Engineer: The target is a bacterial cytoplasmic protein, or possibly one domain of it: MMKKFLIYTMEGKKMCFLHALMNAKQLKESGNEVKIVLEGQSVTLPKELEEEKNPLYLTLKENGTIVGVCYACSKTLEVLEDNKKAGLELMQDMNGHAGVTKYVEEGYEVLVF

The starting design is a 64-residue minibinder: QESAEEVLRIFRRNMRMAKAMNFTPDELRPIYRYFRRQAAKSSDPAARERALRAIRRDLEEAVQ

The two are predicted to dock like this:
């Protein structure tokens, strides 16, 4: 049975984020729909992963699995322009932050990293 | 802005890493699209064409 997962990342540590991406890949390989939204400190990681051209990050960004990043967190952590240039949606549906409500209402199970 | 030759070198590194991670053809195509787009930014037409041909050839071999 196909399930829908929202991976909602908070940690600013590259290893934690890459493990979230590895889980996304495995969940997709198992036939599930997966979306990834970056919040908190994790919004700083696309800049680094863009610079190193990380293949797991690139494929998940370029195929639309990585949806976007929190606008307010990106602004506060001074990566707003970097995330915009990376082509990531700057999400602000929760008072300037990226929320989970629309995904929960659409039947997504939320996994937090 | 990276040269077309540098884009090709980075693309090939990415393909080696992706192969080690058992990427499927569907996972390889977004990487191909990304690096094709980067190579197309080169202002050197001859280098641009060489890189684009090499990227296409390498993808065709990888999905065989």
């Amino acid at each position: 049975m196909m399930k829908k997962f929202l991976i909602y990342t908070m940690e600013g540590k590259k290893m934690c984020f890459l493990h979230a991406l590895m889980n996304a890949k495995q969940l997709k390989e198992s036939g599930n729909e997966v979306k990834i939204v970056l919040e908190g400190q994790s919004v700083t990681l696309p800049k680094e992963l863009e610079e190193e051209k990380n293949p797991l990050y690139l494929t998940l960004k370029e195929n639309g699995t990585i949806v976007g990043v929190c606008y307010a967190c990106s602004k506060t952590l001074e990566v707003l322009e970097d995330n915009k240039k990376a082509g990531l949606e700057l999400m602000q549906d929760m008072n300037g932050h990226a929320g989970v409500t629309k995904y929960v209402e659409e039947g997504y199970e939320v996994l937090v990293f | 802005q990276e040269s077309a030759e540098e884009v090709l070198r980075i693309f090939r590194r990415n393909m080696r890493m992706a192969k080690a991670m058992n990427f499927t053809p569907d996972e390889l195509r977004p990487i191909y699209r990304y690096f094709r787009r980067q190579a197309a930014k080169s202002s050197d037409p001859a280098a641009r064409e060489r890189a684009l041909r090499a990227i296409r050839r390498d993808l065709e071999e990888a999905v065989q």

Where do they meet?

Analyst: The site centres on the target's nonpolar Pro55, Leu56 and Leu58, bordered by Thr59 and charged residues including Lys25, Lys53 and Glu62. The binder covers it with its first two helices and the loop between them. Every structure and outcome here is predicted, and none comes from measurement.

Engineer: If we introduce N22D, E27K and R37V together, should we expect the binder to improve?

Analyst: No, expect a steep decline. In the starting binder, loop residue Asn22 grazes target Lys25, while Glu27 and Arg37 on helix 2 form salt bridges with target Lys25 and Glu62, respectively. The candidate has no reliable placement. Giving up both charge pairs is a plausible cause, though the replacements' effects cannot be separated.

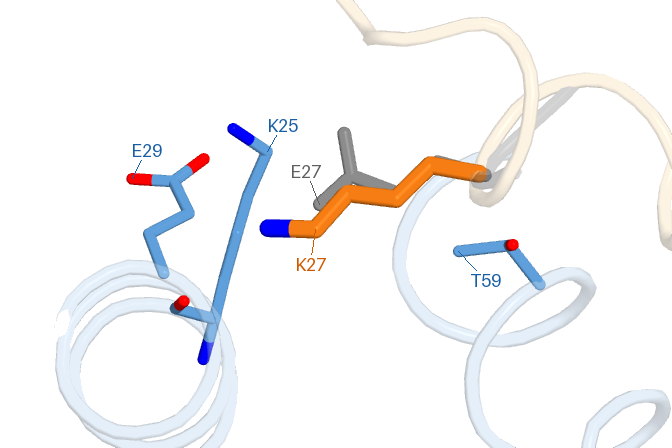
E27K overlaid on the earlier pose near target Lys25, Glu29 and Thr59, with the old side chain gray, the new one orange and target residues blue. The close-ups each come from a single predicted structure, whose polar contacts are dashed; only those that persist from model to model count as bonds in the text.

Engineer: Tell me whether the Y34W candidate gains or loses affinity.

Analyst: It is predicted to lose a great deal. Binder Tyr34, on helix 2, hydrogen-bonds to target Lys53 and rests against Lys53, Leu58 and Glu62. With tryptophan, the binding arrangement is uncertain. The larger ring may fit poorly, and it lacks tyrosine's hydroxyl.

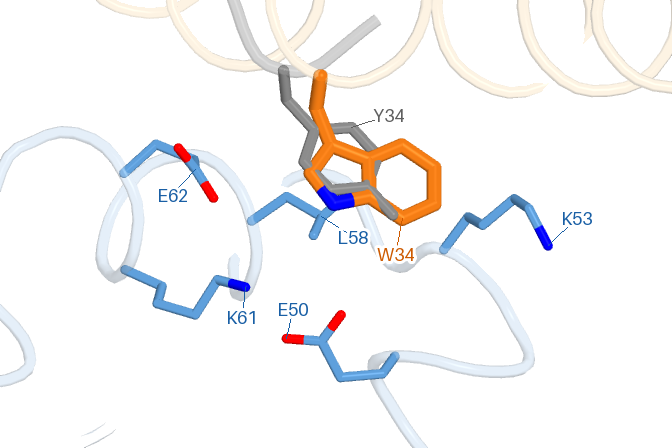
Y34W with target Glu50, Lys53, Leu58, Lys61 and Glu62.

Engineer: Is complex formation favoured or disfavoured by R37N?

Analyst: Strongly disfavoured, in the prediction. Binder Arg37 pairs with target Glu62, and short, neutral asparagine cannot reproduce that salt bridge. This may be why no clear complex emerges.

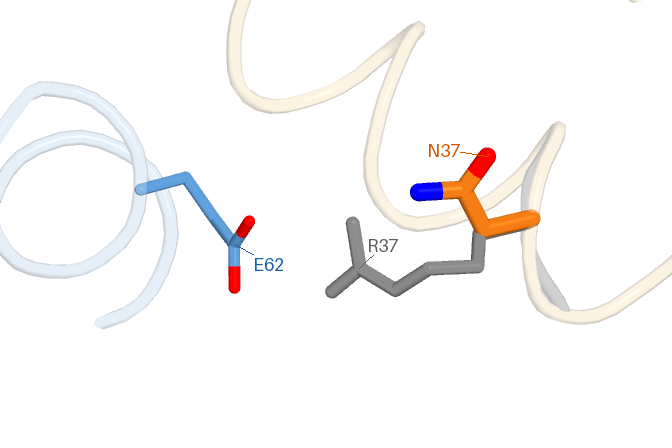
R37N laid onto the earlier pose, with target Glu62.

Engineer: How would you characterise the impact of N14D on the bound state?

Analyst: The modelled bound state is greatly destabilised. Binder Asn14, on helix 1, hydrogen-bonds to the backbone of target Lys53 and lies against Pro55. Aspartate's contacts are unresolved. It is similar in size, but its charged side chain cannot donate a hydrogen bond, which this spot may require.

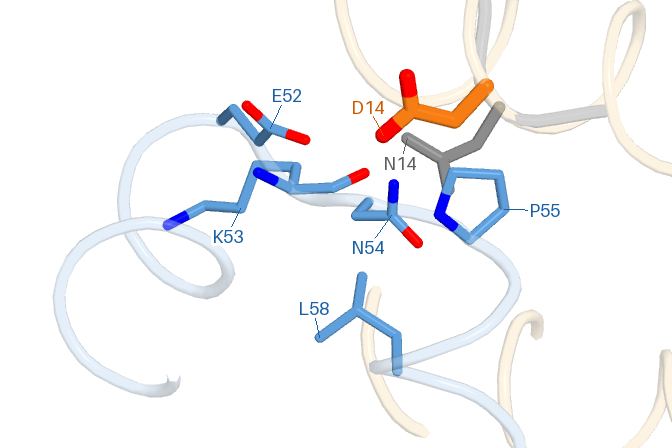
N14D laid onto the earlier pose, with target Glu52, Lys53, Asn54, Pro55 and Leu58.

Engineer: Tell me what P30D does to affinity.

Analyst: It lowers predicted affinity sharply. Binder Pro30, in helix 2, sits against target Glu62 and Asn63. The candidate cannot be placed dependably, perhaps because aspartate brings a negative charge next to that glutamate.

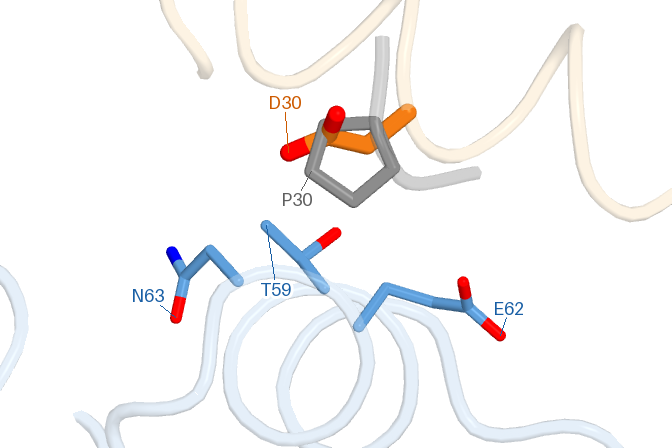
P30D with target Thr59, Glu62 and Asn63.

Engineer: What does R37Q do to affinity for the target?

Analyst: It is expected to reduce it heavily, and the bound geometry is again unclear. Glutamine reaches farther than asparagine but is also neutral. Both results suggest that target Glu62 needs arginine's charge, its full length, or both.

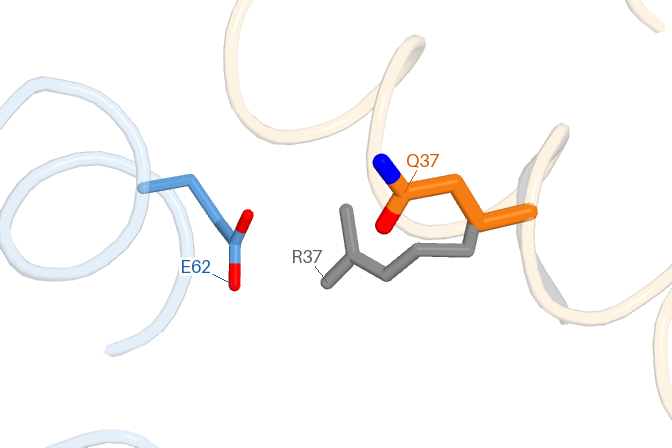
R37Q laid onto the earlier pose, with target Glu62.

Engineer: If we introduce M15I, should we expect an improvement?

Analyst: No, expect a decline. Binder Met15, on helix 1, has no lasting contact with the target, yet the candidate lacks a convincing bound position. The contacts do not explain this.

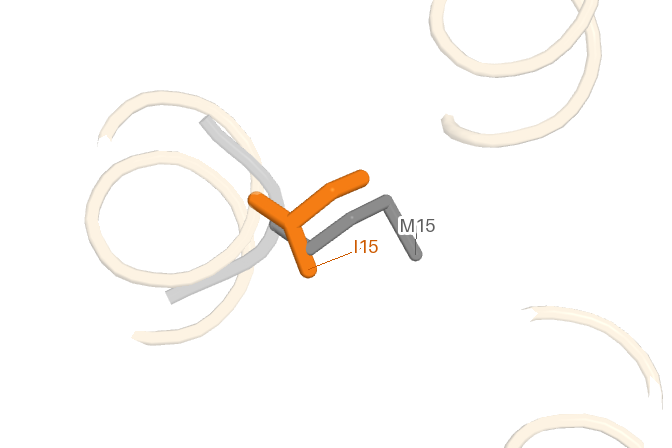
M15I, with no target residue near enough to draw.

Engineer: Does the F23I candidate gain or lose affinity?

Analyst: It loses much of its computed affinity. From the binder's loop, Phe23 touches target Lys25, Pro55, Leu56 and Thr59. Isoleucine yields no trustworthy arrangement, probably because a smaller, branched side chain cannot cover what the flat ring does. The starting sequence remains the working design.

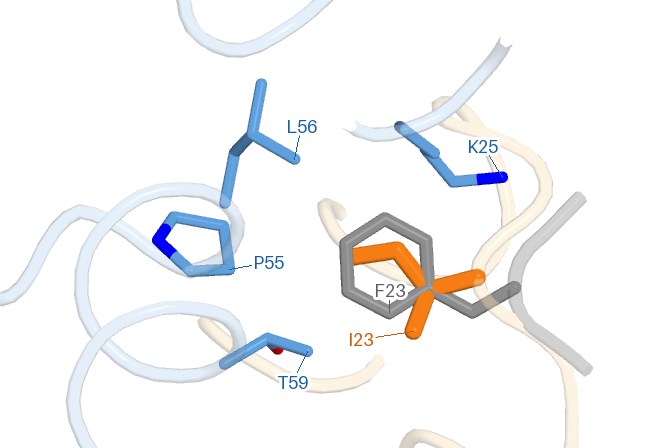
F23I with target Lys25, Pro55, Leu56 and Thr59.

Engineer: Is complex formation favoured or disfavoured by I31L?

Analyst: Strongly favoured, by the prediction. On helix 2, binder Ile31 contacts target Pro55 and Thr59, whereas Leu31 contacts Pro55 and Leu58. Binder Met21 also gains a backbone hydrogen bond to target Lys25. Leucine branches farther from the backbone, which may seat it better on the nonpolar patch. I31L enters the working design.

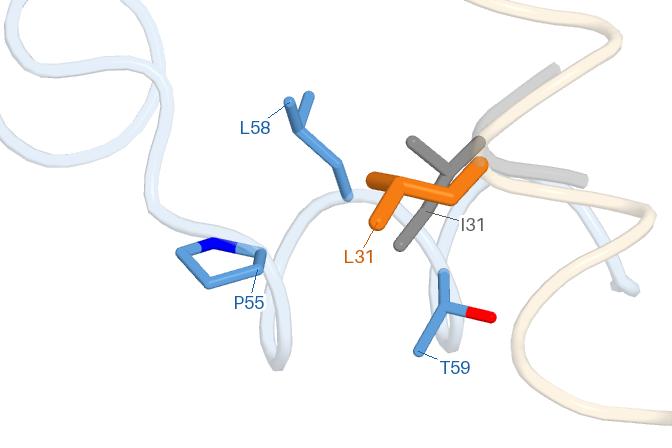
I31L with target Pro55, Leu58 and Thr59.

Engineer: How would you characterise the impact of N22G on the bound state?

Analyst: It is predicted to be severely destabilised. In the working design, Asn22 makes a backbone hydrogen bond to target Lys25, while Gly22 only brushes Lys25 and Glu29. Binder Phe23 also leaves target Pro55, and binder Glu27 loses its packing and salt bridge with Lys25. Glycine's flexibility may let the whole loop shift, and Asn22 stays.

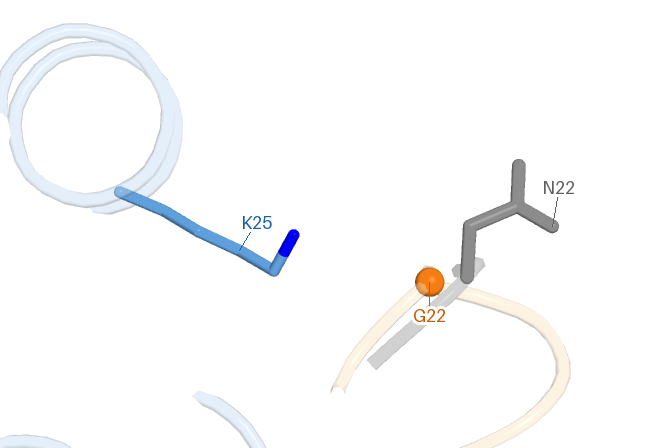
N22G with target Lys25.

Engineer: Tell me what F23E, P30K and R37N together do to affinity.

Analyst: They lower modelled affinity greatly, leaving no dependable placement. They remove the binder's ring over target Pro55 and Leu56, its proline against Thr59, Glu62 and Asn63, and its salt-bridge partner for Glu62. R37N alone harms the starting design, but each replacement's share here is unknown.

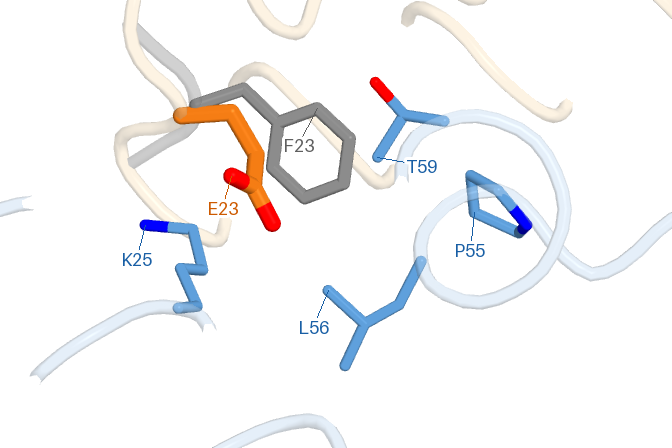
F23E laid onto the earlier pose, with target Lys25, Pro55, Leu56 and Thr59.

Engineer: What does I55M do to affinity?

Analyst: It raises predicted affinity. Binder position 55 lies on helix 3, and neither isoleucine nor methionine keeps a contact with the target, so the contacts offer no explanation. Better packing within the binder is only a possibility. The working design now carries I31L and I55M.

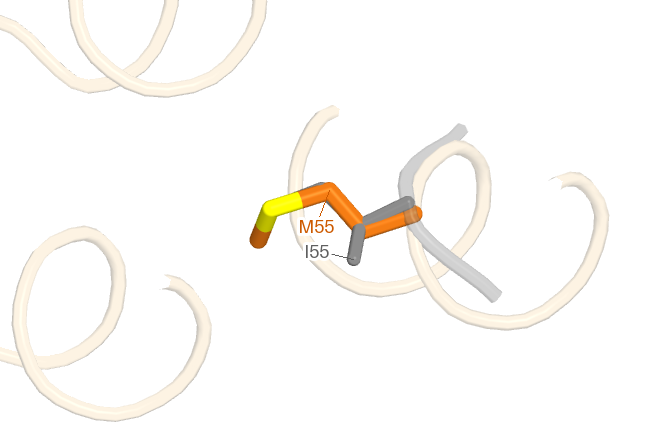
I55M, with no target residue close enough to show.

Engineer: If we introduce I10V, R13L and L31E, should we expect the binder to improve?

Analyst: No, expect a large decline. On helix 1, binder Ile10 leans on target Lys53, and binder Arg13 hydrogen-bonds to the backbone of target Glu52. Binder Leu31 covers target Pro55 and Leu58. The new contacts are uncertain. A charge on that nonpolar patch is probably costly, but the shorter valine and the loss of arginine's hydrogen bond could also contribute.

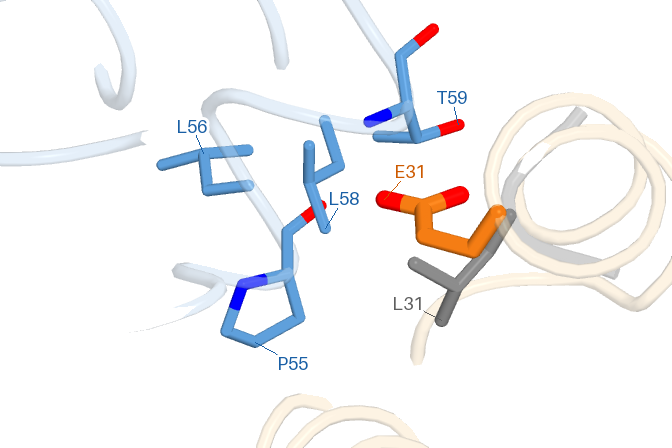
L31E laid onto the earlier pose, with target Pro55, Leu56, Leu58 and Thr59.

Engineer: Tell me whether the candidate with M21D, R33Q and Y34N gains or loses affinity.

Analyst: It is predicted to lose heavily. Binder Met21, on helix 1, contacts target Leu56 and makes a backbone hydrogen bond to Lys25, whereas Asp21 merely grazes Lys25. On helix 2, Gln33 loses Arg33's faint touch on target Glu62. Binder Asn34 still meets target Leu58 and Glu62, but leaves Lys53 and hydrogen-bonds to Glu62 instead. Binder Pro30 also parts from target Thr59. Reduced nonpolar coverage may be responsible, though no single replacement can be blamed.

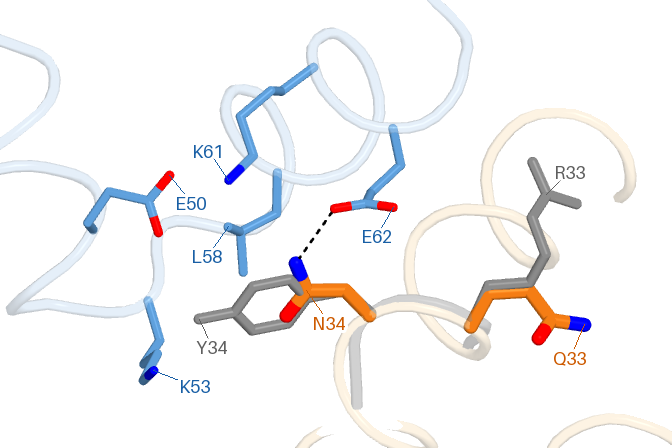
Y34N and R33Q with target Glu50, Lys53, Leu58, Lys61 and Glu62.

Engineer: Is complex formation favoured or disfavoured by F35Y?

Analyst: It is computed to be strongly disfavoured. Binder Phe35, on helix 2, rests on target Leu58. Tyrosine gives no well-defined complex, possibly because its added hydroxyl lacks room or a hydrogen-bond partner. The working design is unchanged.

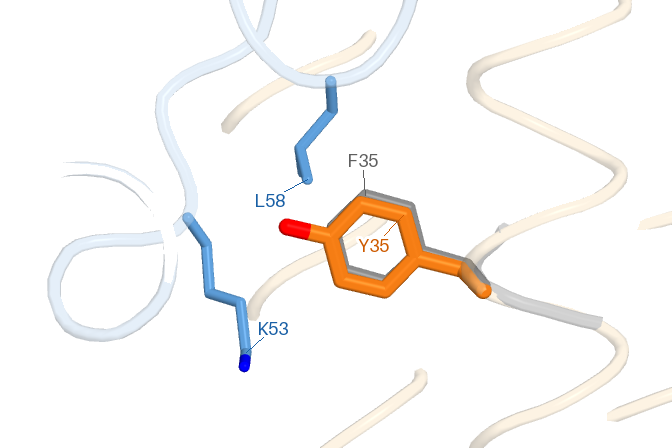
F35Y laid onto the earlier pose, with target Lys53 and Leu58.

Engineer: How would you characterise the impact of A4P, V7L and M17E on the bound state?

Analyst: The predicted bound state is stabilised. All three lie on the binder's helix 1. Pro4, like Ala4, has no persistent target contact. Leu7 brushes target Lys53, where Val7 has no steady contact, and Glu17 keeps Met17's packing against target Pro55. Elsewhere, binder Glu2 gains a salt bridge with Lys53, and binder Phe35 gains packing against it. Closer engagement of that lysine may explain the gain, but the credit belongs to the set, and all three are kept.

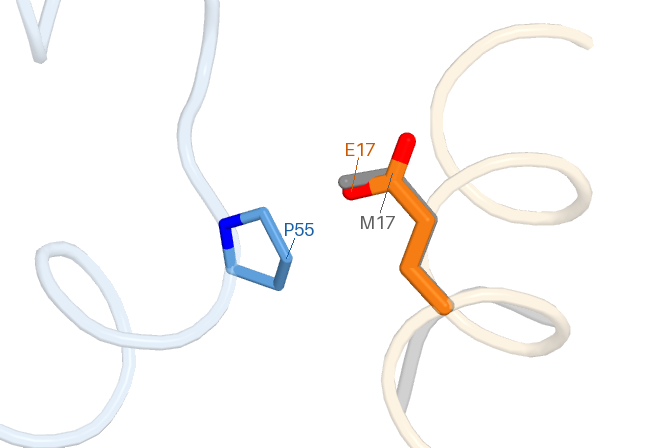
M17E with target Pro55.

Engineer: Which design is best overall?

Analyst: The one carrying A4P, V7L, M17E, I31L and I55M, which has a confidently modelled interface and is predicted to be far better than the start: QESPEELLRIFRRNMREAKAMNFTPDELRPLYRYFRRQAAKSSDPAARERALRAMRRDLEEAVQ

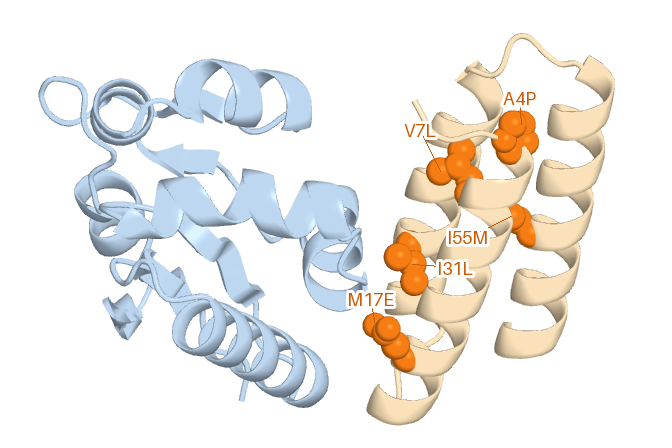
The whole final complex, with the target pale blue, the binder pale orange and side chains that differ from the start as orange spheres.

Engineer: What does this target want from a binder?

Analyst: The predictions favour closely fitted nonpolar side chains over target Pro55, Leu56 and Leu58: phenylalanine at binder positions 23 and 35, and leucine at 31. Around these, they favour binder Asn14 and Tyr34 hydrogen-bonding to target Lys53, binder Asn22 beside target Lys25, and binder Pro30 and Arg37 against target Glu62. Binder Glu2 and Glu27 pair with the two target lysines, though neither is tested alone. Methionine at binder position 55 helps from outside the interface.

They argue against neutral amides at binder position 37, aspartate at 14 or 30, and glycine at 22. Even the modest-looking F23I, Y34W and F35Y are predicted to cost a great deal, which suggests that this site needs a particular side-chain shape as well as nonpolar character.